The binder covers a mostly helical patch on a DNA-binding helix-turn-helix protein from [Clostridium] leptum, where acidic side chains and lysines surround a histidine, a tyrosine and a short loop. The binder is a nanobody, numbered sequentially along its chain rather than by an antibody scheme.

Target sequence: MKNLFGAILQELRKDHKITQKDLADILGVTSKTISNYETGSQFPDLLIIIKLAEYFDVNMDYLGGRTRISSKWETIEKGLEVNNLNLNLDDLLTLDNEDKKLIISFIKRLRKQKSYPQKNKNSI

Starting nanobody: QVQLQESGGGLVQPGGSLRLSCAASGSGGIMRPVGWYRQPPGKQREWVATINTSGRTLYADSVKGRFAISRDNAKNTVYLQMNDLKPEDTAVYYCNALIGRRGSWGQGTQVTVSS

Computed backbone of the complex, before any changes:
Amino acid sequence: MKNLFGAILQELRKDHKITQKDLADILGVTSKTISNYETGSQFPDLLIIIKLAEYFDVNMDYLGGRTRISSKWETIEKGLEVNNLNLNLDDLLTLDNEDKKLIISFIKRLRKQKSYPQKNKNSI
Amino acid sequence: QVQLQESGGGLVQPGGSLRLSCAASGSGGIMRPVGWYRQPPGKQREWVATINTSGRTLYADSVKGRFAISRDNAKNTVYLQMNDLKPEDTAVYYCNALIGRRGSWGQGTQVTVSS
């Protein structure tokens, strides 16, 4: 099985523009240990993986390569709150496909008509 | 483009306090995550503290209990409150932040702790 953790870790570090030494300082390990994590020749314990998730502000499933969604669920829920309007993700996910398509098309029209900062556009 | 600017450095006596600010300028998203680093004279840069978007903080052992990192998302600014300053805290302090998918470093602000 391919080691996705090491590749994801390297991508996160490089995107942040920090060095292996910077990350080693945060984790209390050596720069060589970070290099070994990134190549897959050494695997961190659970406590170090938790520190990495907290430092990079990503969920644990993202670090393990189980999802491409990096945001923590609590951050997503807070980002969907608008004044006294509450959107439960279950409400959105239980819509039928036609209603989902309608919502998606409406979102696309709004984003096209407005200039929104979009980090994901620059990740390609 | 987004640029980071540190401010609040200066000369202070041992035991004194300083508050550093890291502000993002330009049209961009919220800074996340944000870290403070420092480079003491003649030494390599070292990590100091980090705050994520939910407000959770991490500190280097050398500053725990003396330094406090905080953020004001409305101003897109992060602060580092430094109390009980010691001569070994003398360094250029840098902020690093991810905005969108790109990390940026500020230019740095000098903190000098001497009698």

Nothing here is measured in a lab: every structure and every effect is a computed prediction. Each variant is built on the best design so far, which I call the template.

The first variant is N96W. In the binder's CDR3, Asn96 hydrogen-bonds to the backbone of target His16. The edit is predicted to be strongly affinity-lowering, and the nanobody has no reliable placement. An indole probably cannot fit where the small amide reaches the backbone.

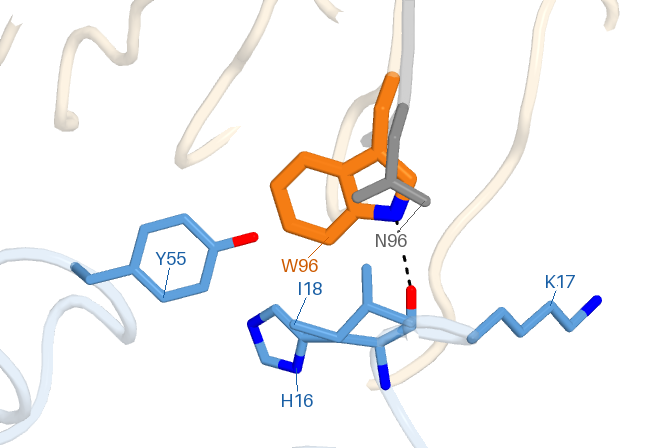
N96W near target His16, Lys17 and Tyr55, with the old side chain gray, the new one orange and target residues blue. Dashes in these pictures mark polar contacts in a single prediction; some don't hold up in repeat predictions, and the text doesn't count them.

P33V changes a CDR1 proline that rests against target His16 and Phe56. In silico, it should raise affinity, so it joins the template. Val33 keeps the His16 contact and trades Phe56 for Tyr55. A small branched side chain may fit these rings better, or removing proline may relax the loop.

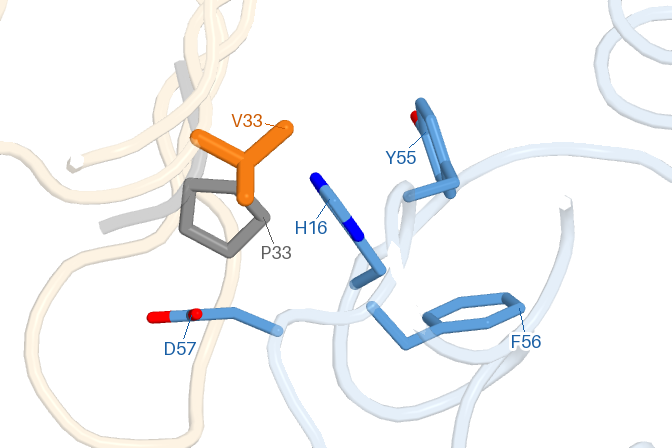
P33V beside target His16, Tyr55 and Phe56.

R32F+V33G+N96R+G103K alters both CDR1 and CDR3. Binder Arg32 forms a salt bridge with target Asp57, Val33 touches His16 and Tyr55, Asn96 hydrogen-bonds to His16, and Gly103 pairs backbone to backbone with Asp15. Predicted affinity is far lower than the template's, with no dependable pose. Several contacts are at risk together, so no single edit can take the blame.

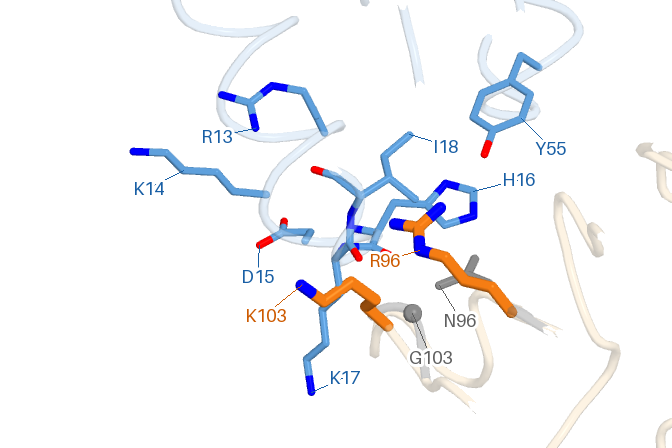
N96R and G103K with target Asp15, His16 and Lys17.

G103L replaces only the glycine whose backbone bonds to target Asp15. It yields what is expected to be a much looser binder, and the docking becomes uncertain. Such a close approach of two main chains may leave no room for a side chain.

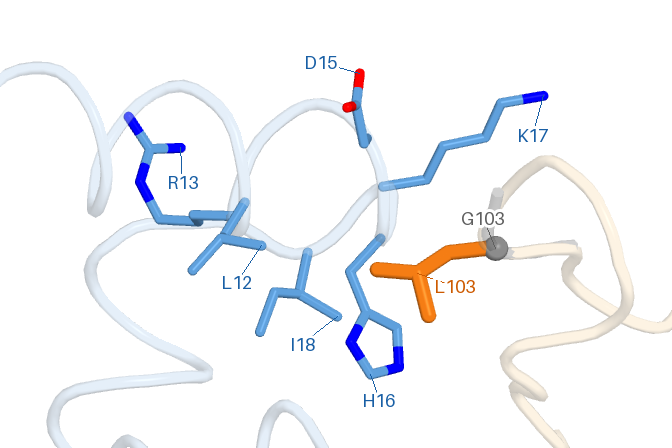
G103L near target Asp15, His16 and Lys17.

N96W comes up again, now on the Val33 template, where Asn96 bonds to both the backbone and side chain of target His16. It is modelled as sharply affinity-lowering, without a trustworthy complex. The change in CDR1 evidently does not make tryptophan acceptable here.

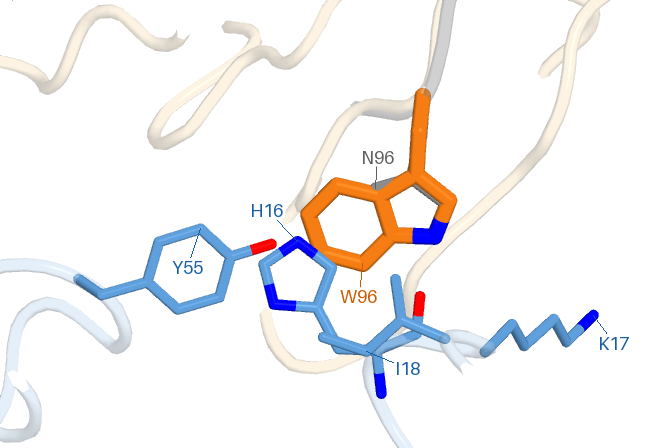
N96W among target His16, Lys17, Ile18 and Tyr55.

In I30N+R32Y+V33H+L98N, binder Ile30 starts with no stable partner, Arg32 pairs with target Asp57, Val33 touches His16 and Tyr55, and Leu98 leans on His16. By computation, the set should lower affinity.

His33 retains its position's packing and adds a hydrogen bond to the Tyr55 backbone, while Asn98 both touches and hydrogen-bonds to His16. However, neither Asn30 nor Tyr32 holds a contact, and binder Asn52 loses its bond to target Glu54. The new hydrogen bonds apparently fail to repay the losses at the two acidic residues.

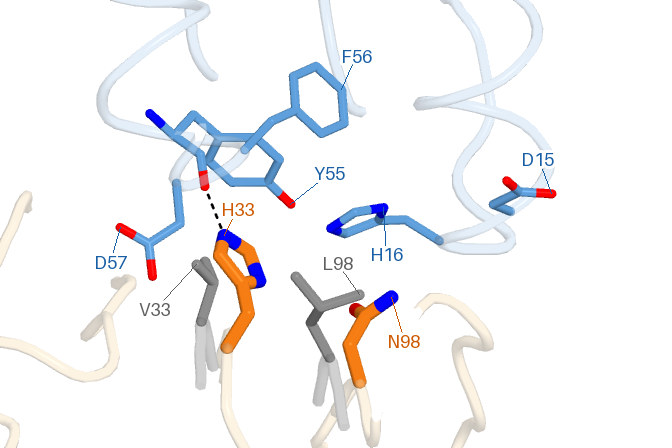
V33H and L98N with target His16, Tyr55 and Phe56.

R56Y replaces a CDR2 arginine that is salt-bridged to target Glu54. Against the template, computed affinity is much lower, and no clear binding mode emerges. The lost charge could matter, but so could the difficulty of fitting a rigid ring here.

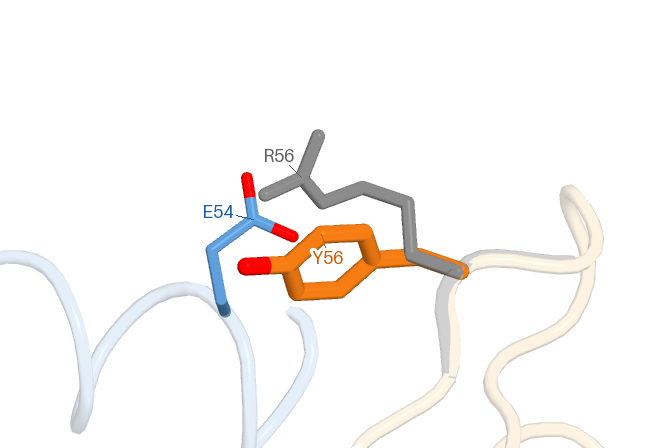
R56Y next to target Glu54.

L98V shortens the CDR3 leucine lying against target His16. The result is a tighter binder in the prediction, and it becomes the template. Val98 still lies against His16, so the contacts alone do not explain the gain. Perhaps the compact side chain fits with less strain.

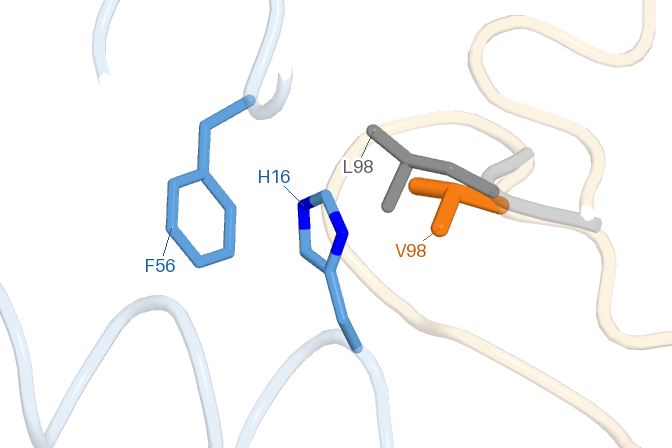
L98V beside target His16 and Phe56.

L58N puts an amide in place of a CDR2 leucine that only grazes target Ile26. The prediction marks it as strongly affinity-lowering, with no settled pose. So faint a contact does not account for so large a drop.

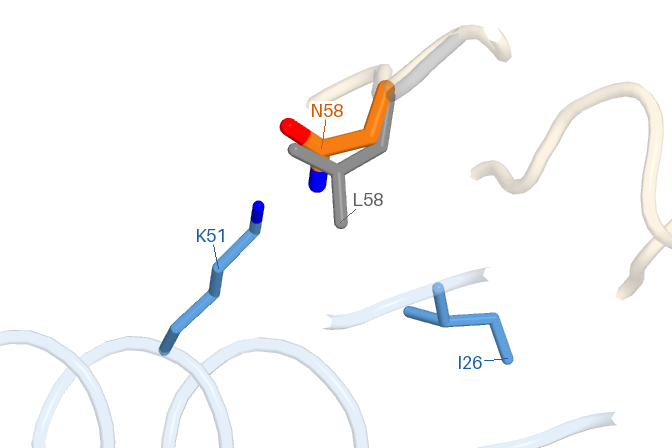
L58N with target Ile26 and Lys51.

L58A+N96Y+V98F+G103K changes that same leucine near target Ile26, the two CDR3 residues contacting His16, and the glycine bonded to Asp15. In silico, it should reduce affinity greatly, and the complex cannot be placed with confidence. Crowding of CDR3 by three larger side chains is plausible, though the edits are not separated.

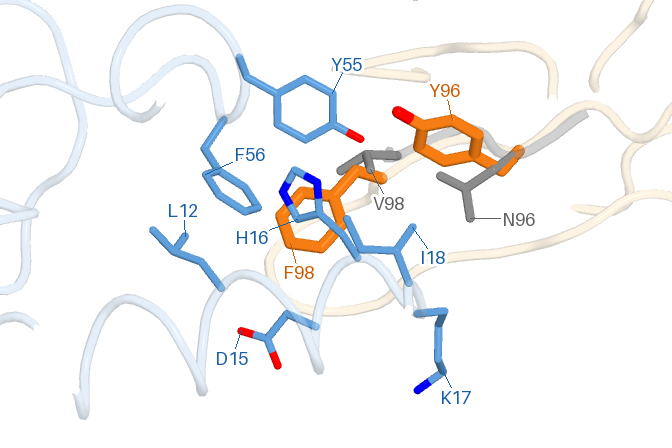
V98F and N96Y around target His16, Tyr55 and Phe56.

N52L makes a CDR2 asparagine hydrophobic at a spot where it just brushes target Glu54. Expected affinity falls far below the template's. There is no reliable structure to inspect, and the marginal original contact offers little explanation.

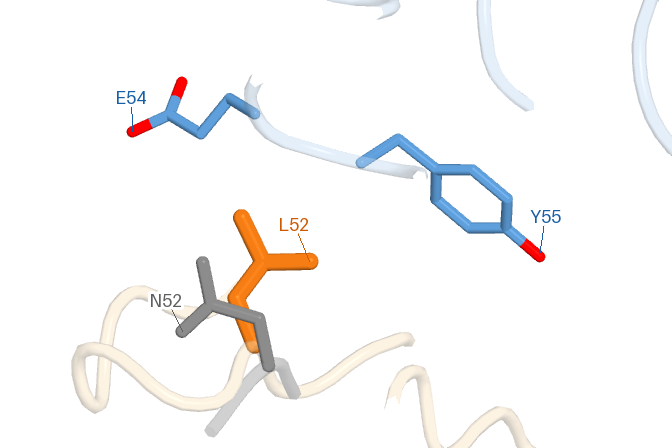
N52L near target Glu54 and Tyr55.

I30S+N52L+V98L+R102G edits binder Ile30, which has no steady partner, Val98, which rests on target His16, and Asn52 and Arg102, which skim Glu54 and Asp15 respectively. It yields a far looser predicted binder of uncertain orientation. The set includes N52L and undoes the favorable L98V, so it says little about positions 30 and 102.

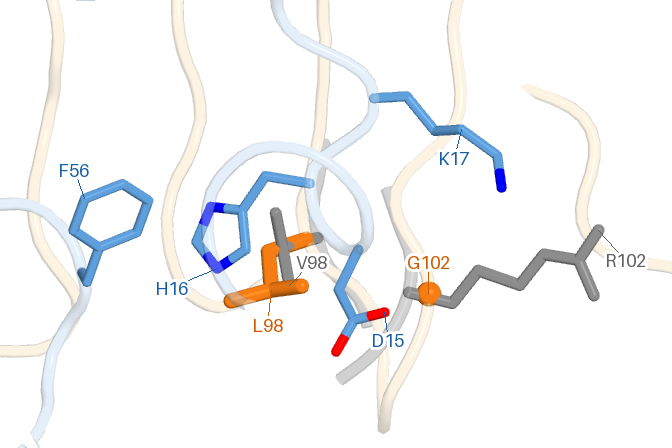
V98L and R102G with target Asp15, His16 and Lys17.

G103N puts a modest polar side chain on the residue that pairs with the backbone of target Asp15. It is computed to be severely affinity-lowering, and no convincing pose remains. Since leucine and asparagine both fare badly alone, the position likely depends on glycine's small size or backbone freedom.

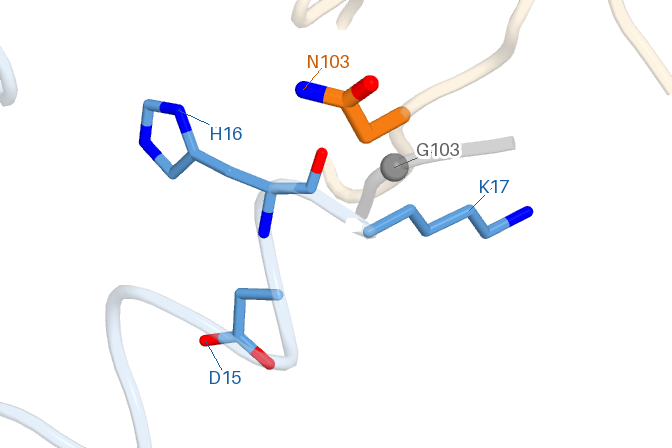
G103N beside target Asp15, His16 and Lys17.

T50N+N52L+T53R+L58N reworks CDR2. In the template, binder Thr50 sits against target Tyr55, Thr53 hydrogen-bonds to Asp57, and Asn52 and Leu58 lightly touch Glu54 and Ile26 respectively. In silico, the combination should raise affinity, and all four edits carry forward.

Leu52 now packs against Glu54 and Tyr55, and Arg53 lies along Asp57 and forms a salt bridge with it. Asn50 only grazes Ile26 and Tyr55, while Asn58 has no lasting contact. Elsewhere, binder Arg32 gains packing on target Asp57 and Arg102 gains a salt bridge to Asp15. In exchange, binder Val33 leaves His16 and Tyr37 loses its hydrogen bond to Tyr55.

Notice that N52L and L58N are each very damaging alone in the predictions. Their new neighbors may shift the interface enough to accommodate them. Arg53 is a tempting explanation, but no variant isolates it.

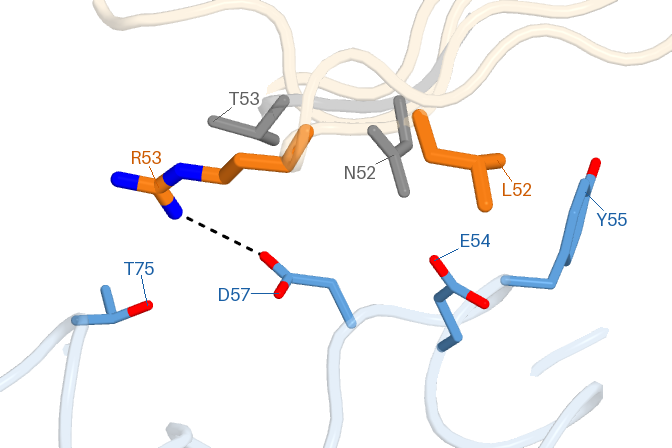
N52L and T53R with target Glu54, Tyr55 and Asp57.

L52Q swaps the leucine on target Glu54 and Tyr55 for a polar residue. Predicted affinity is similar to the template's, so Leu52 stays. Gln52 keeps only the Tyr55 contact, binder Asn50 settles against Tyr55 too, and Arg53 loses its packing on Asp57. These small changes may roughly cancel.

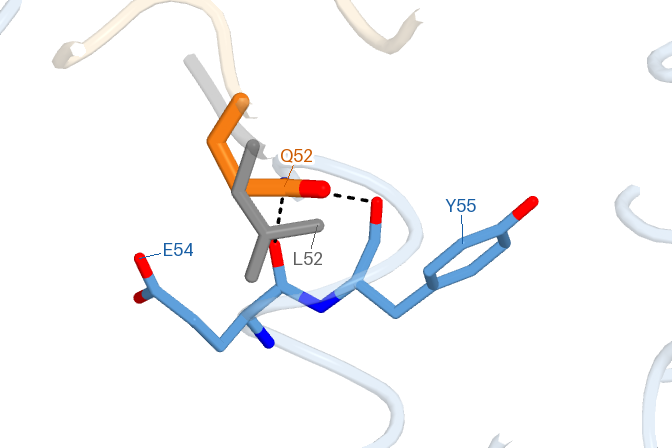
L52Q beside target Glu54 and Tyr55.

R56S trims the arginine that both packs against target Glu54 and pairs with its charge. It yields a binder modelled as about equivalent, and the template keeps Arg56. Ser56 hydrogen-bonds to Glu54, so the salt bridge looks dispensable here. The drop with R56Y may therefore reflect the ring's shape, or the different CDR2 it was tested in.

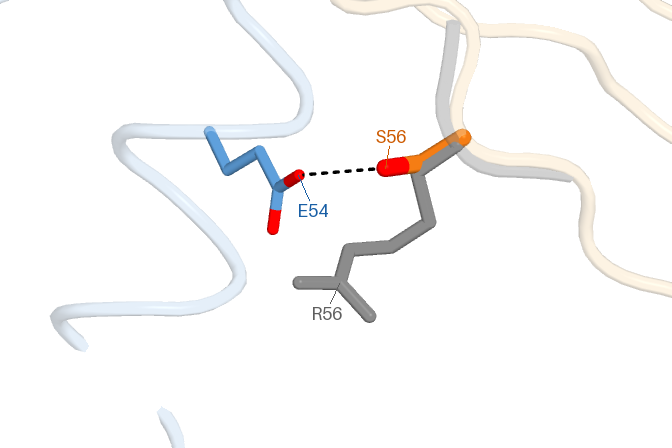
R56S next to target Glu54.

The best design overall is P33V+T50N+N52L+T53R+L58N+L98V, which has a confidently modelled interface and is predicted to bind far better than the start.

Final sequence: QVQLQESGGGLVQPGGSLRLSCAASGSGGIMRVVGWYRQPPGKQREWVANILRSGRTNYADSVKGRFAISRDNAKNTVYLQMNDLKPEDTAVYYCNAVIGRRGSWGQGTQVTVSS

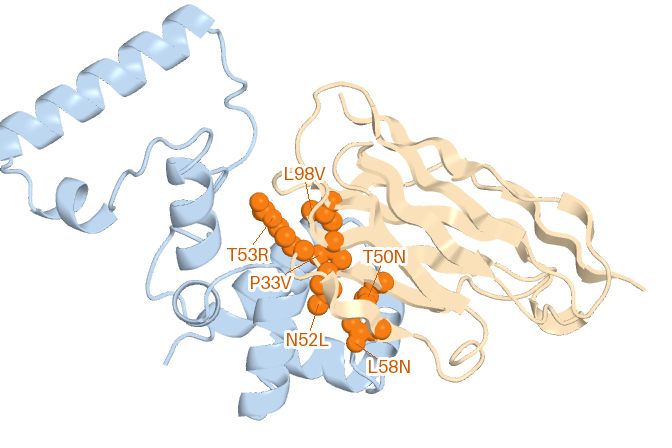
The whole final complex, with the target pale blue, the binder pale orange and side chains that differ from the start as orange spheres.

Along target Asp15 to Lys17, the predictions favor a close approach to the backbone, held by hydrogen bonds from binder Asn96, Gly103 and Trp105. They favor keeping asparagine at 96 and glycine at 103, with compact valines at 98 against His16 and at 33 against Tyr55.

Around target Glu54 and Asp57, they favor positive or hydrogen-bonding partners: binder Arg32 and Arg53 for Asp57, and Ser54 plus arginine or serine at 56 for Glu54. In the reworked CDR2, either leucine or glutamine at 52 can cover Tyr55. Binder framework residues Tyr37, Gln44, Arg45 and Trp47 cover target Lys21, Asp22, Asp25 and Ile26, although no variant tests them.

The predictions disfavor bulk at 96, a side chain at 103, tyrosine at 56, and N52L or L58N without the accompanying CDR2 edits. That loop is best judged as a unit, since an edit that fares badly alone can belong to a favored combination.